A glutamine near the end of a helix sat at the heart of this site on NusB, a transcription antitermination protein from Piscirickettsiaceae. Every CDR of the starting nanobody hydrogen-bonded to it.

Target sequence: MNLSDFKPGEGTEVPEEEKSVSVRTQTRRVALQALYQWQVNHSETVDIIKQFSEEGRLVDTDVALFQEIVNEVANHAADLDELYAPFLDRAVARIDPVEKNIMRMGVFELQNKLEIPYRVVINESVELAKRFGAEDSHKYINGILDKAAEGLRSLEKTQTD

Starting nanobody: EVQLVESGGGLVQPGGSLRLSCAASDYSFSLAQLGWYRQAPGKGREFVAAITTFGITFYADSVKGRFTISRDNSKNTVYLQMNSLRAEDTAVYYCAANSVYAPGDPYWGQGTQVTVSS

Backbone model:
């Protein structure tokens, strides 16, 4: 399944394939859908967040985290693209919107959510790619974020008891 | 070559304040996570404070409420405002920045001495 199976603004529910998925995982899934709509429709994030709330799409999510991801990724998209771009095999412009926004969310969390282990960030990004991305894109994303995390999370290596 | 240079250390009485600065050459801080660490004589290096790319801050419990980390990307500089200093804050203070454009270890400054003594 990929985001092309979901119509922006239609209120289509994301399939619930795993009944016990964490609130944070569900929040990332819904945030990716919002970011895809933001990118392809050129909508304001405030309007997308309002729409998702009114359509009941945020019920099983961490709403504060959802709003943070959507707003920060959209407002800083170019800066976030600079964080993973060194590890790409092509220009950022040639990356499909789904994979682009997955990588933006991943590097956002690597840089700004230091309480989340970097392996969790990478694993959740790979799961987004498996769920919404093109076939085999999850391997590409895994490789890129793994390389990015070596630098982006290098400071946490200096925290010892 | 990347160089991080700390300044602002010195001798201060308990309860006093100091402001540390760290500027980089040949490396832009604008997308980096930045941090301050310290090392007292005979001890390992310990975390003091960090500030993320988007301005989210983290502090060691021992300095919360007394120290404030901030950044000024236009000056390529990170700061540590240290208030209500105590003798146990005596250490060499190091700034650090993560490696944004390549896998690798963080960049470190040479350190600046802070001494809190009556």
């Amino acid at each position: 399944m990929n985001l092309s199976d979901f119509k922006p603004g239609e209120g289509t529910e994301v399939p619930e394939e795993e009944k016990s998925v964490s609130v944070r995982t569900q929040t990332r899934r819904v945030a990716l859908q919002a970011l895809y709509q933001w990118q392809v429709n050129h909508s304001e994030t405030v309007d997308i967040i309002k729409q998702f709330s009114e359509e009941g799409r945020l019920v099983d999510t961490d709403v504060a985290l959802f709003q943070e991801i959507v707003n920060e990724v959209a407002n800083h998209a170019a800066d976030l693209d600079e964080l993973y771009a060194p590890f790409l095999d092509r220009a950022v412009a040639r990356i499909d919107p789904v994979e682009k926004n997955i990588m933006r969310m991943g590097v956002f969390e690597l840089q700004n959510k230091l309480e989340i282990p970097y392996r969790v960030v990478i694993n959740e990004s790979v799961e987004l790619a498996k769920r919404f991305g093109a076939e085999d894109s999850h391997k590409y994303i895994n490789g890129i974020l793994d390389k990015a995390a070596e630098g982006l999370r290098s400071l946490e290596k200096t925290q010892t008891d | 070559e990347v160089q991080l240079v700390e300044s602002g250390g010195g001798l201060v009485q308990p309860g006093g304040s100091l402001r540390l600065s760290c500027a980089a050459s040949d490396y832009s801080f604008s997308l980096a996570q930045l941090g301050w660490y310290r090392q007292a004589p005979g001890k390992g290096r310990e975390f003091v404070a960090a500030i993320t790319t988007f301005g989210i801050t983290f502090y060691a419990d021992s300095v919360k409420g007394r120290f404030t980390i901030s950044r000024d990307n236009s000056k390529n500089t990170v700061y540590l405002q240290m208030n209500s200093l105590r003798a146990e804050d005596t250490a060499v203070y190091y700034c650090a920045a993560n490696s944004v454009y390549a896998p690798g270890d963080p960049y470190w400054g040479q350190g600046t001495q802070v001494t809190v003594s009556s």

All structures and binding effects here were computed, and none was measured in a laboratory. Numbering is sequential along each chain, with no antibody scheme, which makes that glutamine Gln111. Each candidate carried a binder mutation and was compared with the parent sequence, the best design up to that point.

## Candidate 1: Phe54

Threonine in place of Phe54, in CDR2, was predicted to be severely damaging. The ring had rested against target His76, Leu80, Phe108 and Asn112, and without it no reliable binding arrangement emerged. Threonine was probably too small and polar to cover that patch.

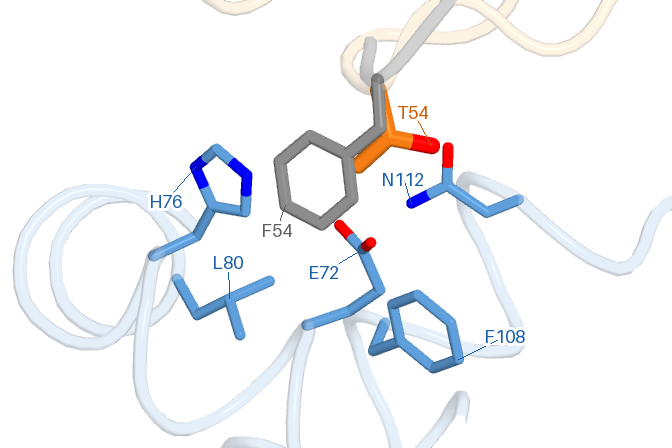
Threonine (orange) in place of Phe54 (gray), overlaid on the parent's pose, with target His76, Leu80, Phe108 and Asn112 in blue. Only one of the repeated predictions is pictured each time, with dashes for its possible hydrogen bonds; only those that persist from model to model count as bonds in the text.

## Candidate 2: Phe54

Asparagine in place of Phe54 also made binding far less likely, by the model. The complex was again uncertain, suggesting that an amide could not replace a broad hydrophobic face either.

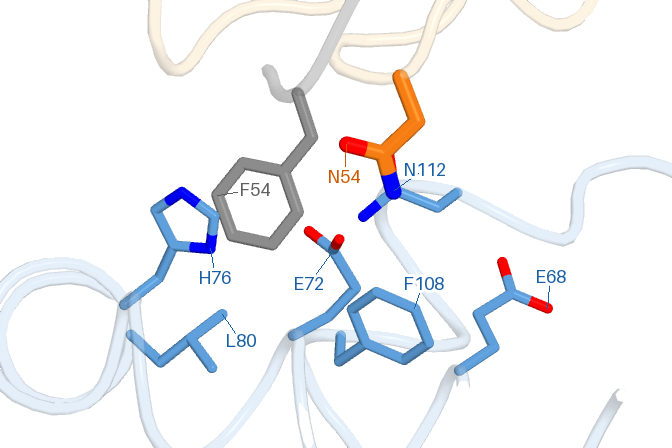
Asparagine in place of Phe54, with target His76, Leu80, Phe108 and Asn112.

## Candidate 3: Leu31

Glycine in place of Leu31, in CDR1, was predicted to be highly damaging. Leucine had lain against target Asp79, Glu82 and Leu83, with its backbone hydrogen-bonded to Gln111. The mutant could not be placed confidently, perhaps because glycine both removed that packing and loosened the loop.

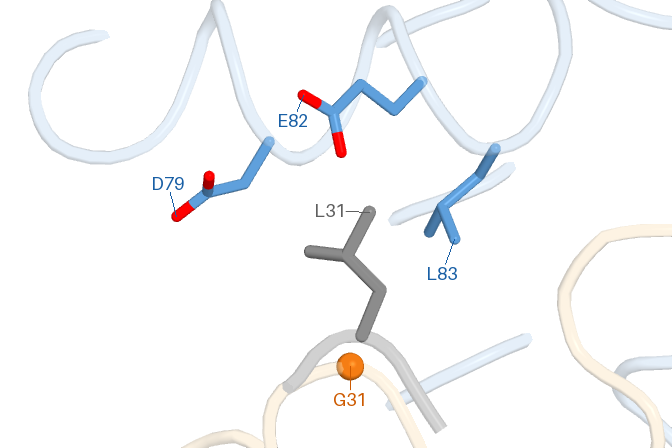
Glycine in place of Leu31, with target Asp79, Glu82 and Leu83.

## Candidate 4: Gly104

With leucine in place of Gly104, in CDR3, the model found binding less likely. Glycine had only grazed target Glu150, Gly151 and Ser154, and the mutant had no dependable pose. The loop may have needed glycine's small size or backbone freedom.

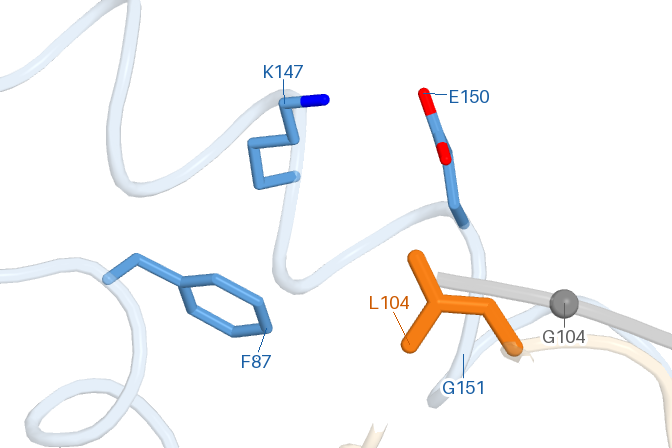
Leucine in place of Gly104, with target Phe87, Lys147, Glu150 and Gly151.

## Candidate 5: Asn98

Alanine in place of Asn98, in CDR3, was predicted to be advantageous. It gave up hydrogen bonds to target Gln111 and the Leu152 backbone but still touched Leu152 and Leu155. Burying an amide costs it its water, so a methyl group may have suited those leucines better.

CDR1 contacts also shifted. Binder Phe29 gained packing against target Asp79, Leu80 and Leu83. Binder Leu31 lost contact with target Glu82 and its bond to Gln111, while binder Gln33 lost its bond to the Gln111 backbone. Ala98 was carried forward in the parent sequence.

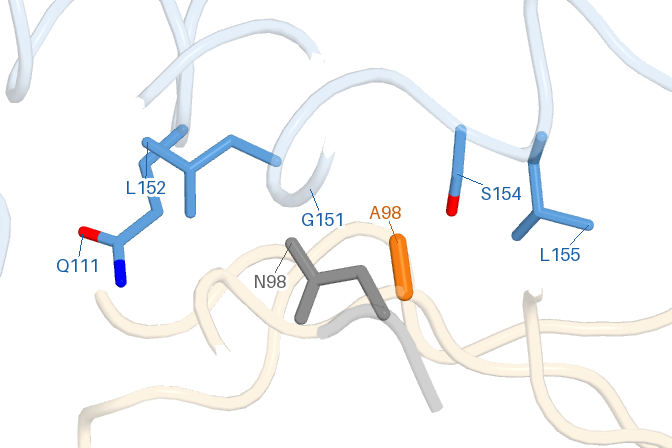
Alanine in place of Asn98, with target Gln111, Leu152 and Leu155.

## Candidate 6: Ser30

Aspartate in place of Ser30, in CDR1, was predicted to be very damaging. Serine had just brushed target Leu83 and Leu152, and the mutant yielded no trustworthy complex. A negative charge near those hydrophobic side chains was plausibly costly.

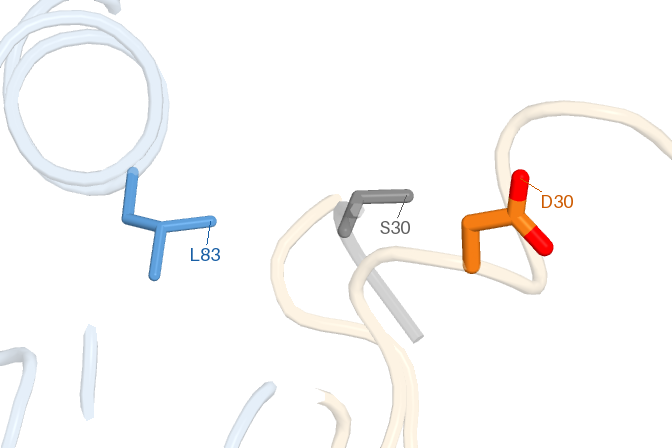
Aspartate in place of Ser30, overlaid on the parent's pose, with target Leu83.

## Candidate 7: Phe29

Tyrosine in place of Phe29, in CDR1, left the nanobody much less likely to bind, by the model. Phenylalanine had nestled against target Asp79, Leu80 and Leu83, with a backbone hydrogen bond to Gln111. The mutant's position was unresolved, but the added hydroxyl may have lacked room or a polar partner.

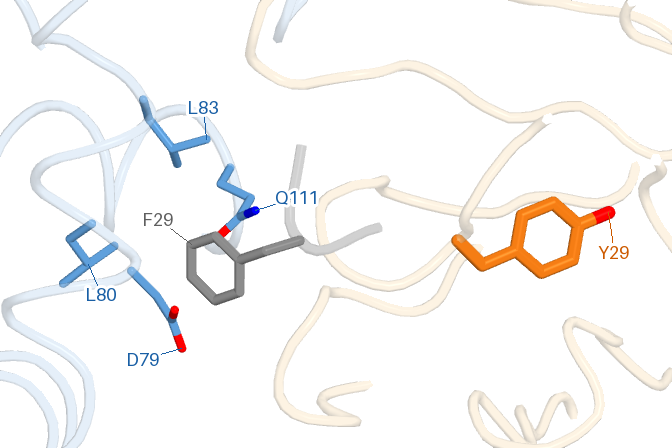
Tyrosine in place of Phe29, overlaid on the parent's pose, with target Asp79, Leu80, Leu83 and Gln111.

## Candidate 8: Phe58

Tyrosine in place of Phe58, in CDR2, made the nanobody more likely to bind, by the model. Phenylalanine had lain along the target loop at Lys113, Leu114 and Glu115. Tyrosine kept the Leu114 and Glu115 packing and added hydrogen bonds to Glu115 and the backbones of Asn112 and Leu114. The backbone of binder Thr53 also gained a bond to target Asn112.

Here the added hydroxyl apparently found partners, as a loop often leaves backbone groups available. Tyr58 joined Ala98 in the parent sequence.

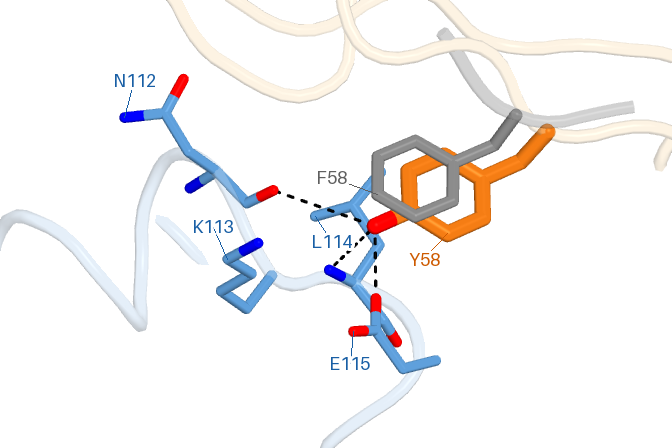
Tyrosine in place of Phe58, with target Asn112, Lys113, Leu114 and Glu115.

## Candidate 9: Ile56

Arginine in place of Ile56, in CDR2, was predicted to be tolerated, with no clear gain. Isoleucine had leaned on target Asn112. Arginine formed salt bridges with target Glu68 and Glu115 and bonded to the Asn112 backbone, but pressed against the positively charged Lys113. Repulsion and the cost of ordering a long side chain may have cancelled the benefit. The parent sequence kept isoleucine.

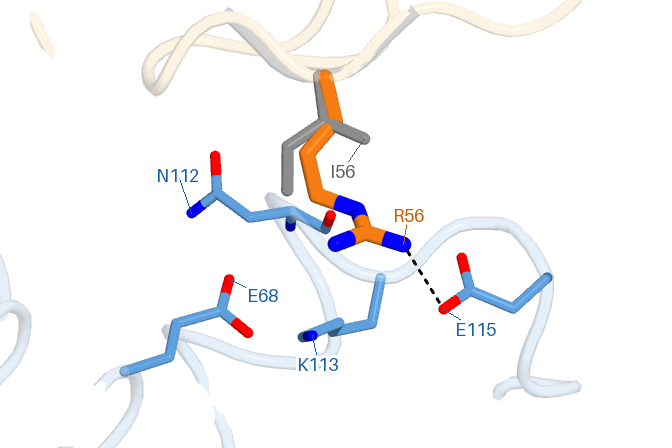
Arginine in place of Ile56, with target Glu68, Asn112, Lys113 and Glu115.

## Candidate 10: Thr53

Asparagine in place of Thr53, in CDR2, was predicted to be strongly damaging. Like threonine, it touched target Gln111 and hydrogen-bonded to it, though its bond to Asn112 now came from the side chain instead of the backbone. The cost may have arisen elsewhere: binder Phe29 lost its packing against target Asp79, Leu80 and Leu83, even as binder Pro103 gained contact with target Phe87.

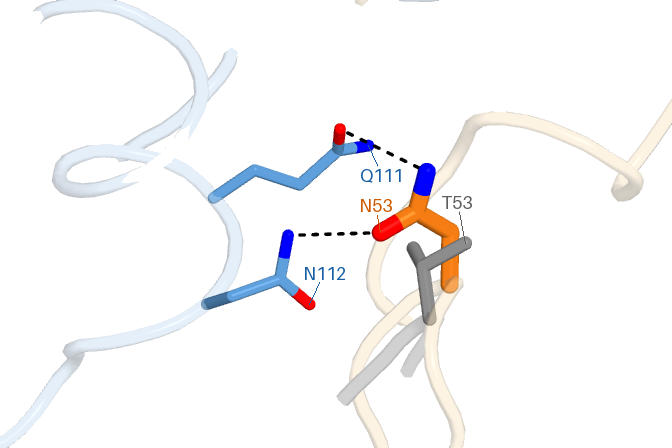
Asparagine in place of Thr53, with target Gln111 and Asn112.

## Candidate 11: Thr53

Alanine in place of Thr53 made binding less likely, by the model. It still touched target Gln111 but lost the hydrogen bonds to Gln111 and Asn112. Binder Phe29 lost the same packing as before, while binder Leu31 met target Asp79 and Leu83, and binder Pro103 met target Phe87. Both mutations at this position suggested that threonine's shape helped keep CDR1 seated.

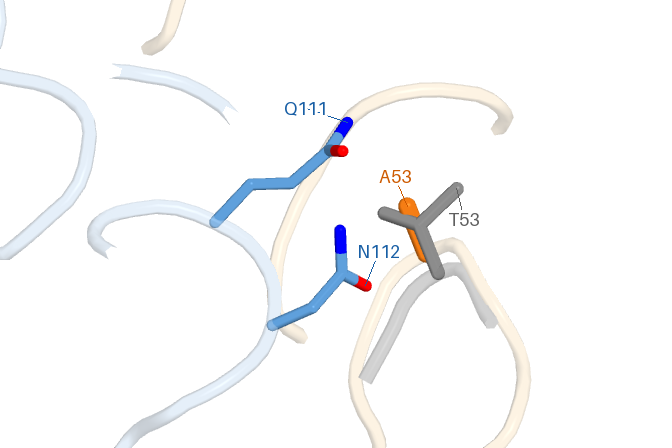
Alanine in place of Thr53, with target Gln111 and Asn112.

## Candidate 12: Ala32

Leucine in place of Ala32, in CDR1, was predicted to be severely damaging. Alanine had sat against target Gln111, whereas leucine made no consistent target contact. Binder Gln33 regained its bond to the Gln111 backbone, but binder Phe29 came away from target Asp79, Leu80 and Leu83. The extra bulk probably displaced the loop.

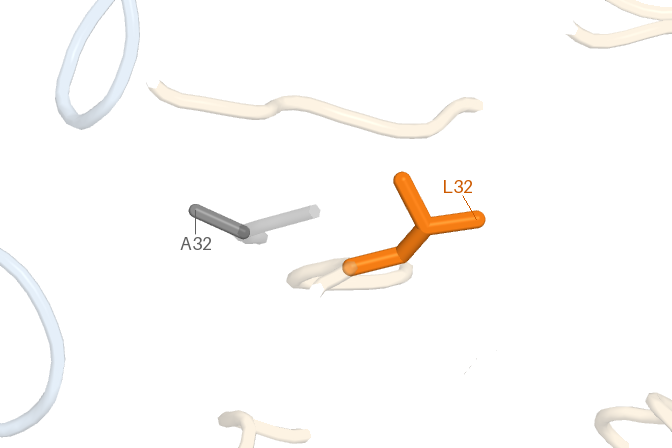
Leucine in place of Ala32, with the parent binder overlaid on the new pose.

## Candidate 13: Ala98

With isoleucine in place of Ala98, the model rated binding far less likely. This CDR3 alanine had tucked against target Leu152, and the mutant gave no convincing complex. Since alanine also outperformed asparagine, small size seemed to matter more than hydrophobicity.

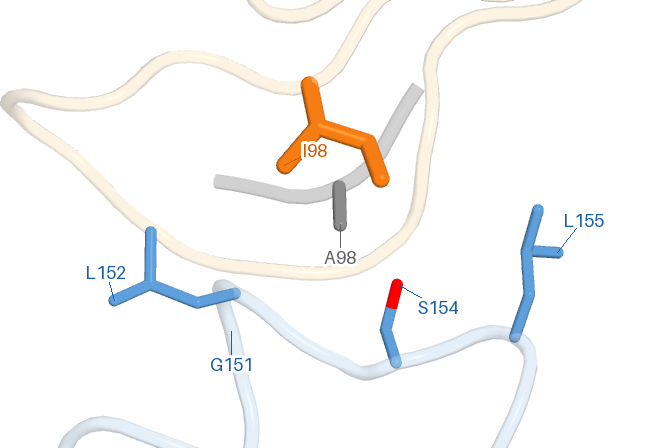
Isoleucine in place of Ala98, with target Gly151, Leu152, Ser154 and Leu155.

## Candidate 14: Ala102

Arginine in place of Ala102, in CDR3, was predicted to be tolerated, leaving the outcome about unchanged. Both residues merely skimmed target Glu150, Gly151 and Ser154, so arginine probably faced solvent. Binder Gln33 gained contact with target Arg153 and a bond to the Leu155 backbone. Meanwhile, binder Ser99 lost its backbone bond to target Gly151, and binder Pro106 left target Thr158. The mutation was not kept.

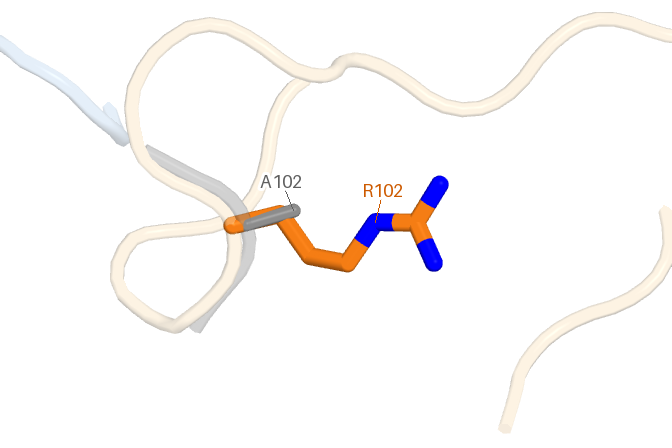
Arginine in place of Ala102, with no target residue near enough to draw.

## Candidate 15: Ala96

Proline in place of Ala96, at the base of CDR3, was predicted to be highly damaging. Alanine had touched target Leu155, and the mutant could not be positioned reliably. Proline lacks a backbone NH and may have distorted the strand leading into the loop.

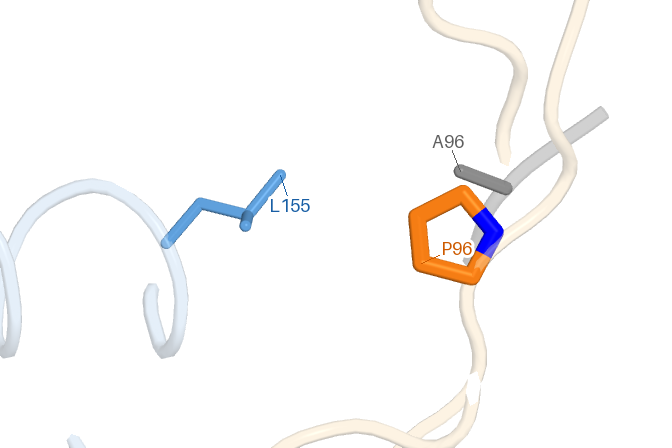
Proline in place of Ala96, with target Leu155.

## Candidate 16: Thr52

Serine in place of Thr52, in CDR2, left the nanobody less likely to bind, by the model. It preserved the hydrogen bond and packing with target Asn112 but no longer reached Leu114, and binder Ile56 lost its contact with Asn112. Threonine's methyl group apparently supplied useful packing.

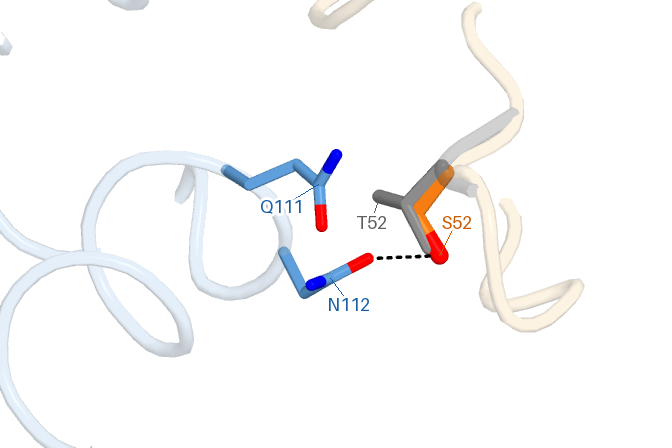
Serine in place of Thr52, with the parent binder overlaid on the new pose, beside target Gln111 and Asn112.

## What this target wants

The best design was candidate 8, with alanine in place of Asn98 and tyrosine in place of Phe58. It had a confidently modelled interface and was predicted to be far more likely to bind than the starting nanobody.

Final sequence: EVQLVESGGGLVQPGGSLRLSCAASDYSFSLAQLGWYRQAPGKGREFVAAITTFGITYYADSVKGRFTISRDNSKNTVYLQMNSLRAEDTAVYYCAAASVYAPGDPYWGQGTQVTVSS

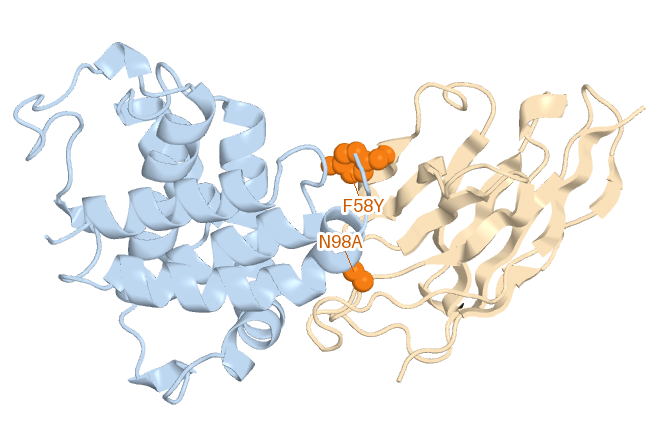
The final complex, with NusB pale blue, the nanobody pale orange, and its Ala98 and Tyr58 side chains as orange spheres.

The predictions favored phenylalanine at binder positions 29 and 54, covering the target surface around Leu80, Leu83 and Phe108, and tyrosine at 58, where the target loop offered hydrogen bonds. They preferred threonine at binder positions 52 and 53, pairing a hydroxyl with compact packing beside target Gln111 and Asn112. Small binder residues fared best elsewhere: alanine at 32, 96 and 98, against target Gln111, Leu155 and Leu152 respectively, and glycine at 104.

Within the binder, the predictions argued against bulk at 32, 98 or 104, aspartate at 30, glycine at 31, proline at 96 and a hydroxyl on Phe29. Arginine at 56 or 102 brought no computed advantage, even where it formed salt bridges.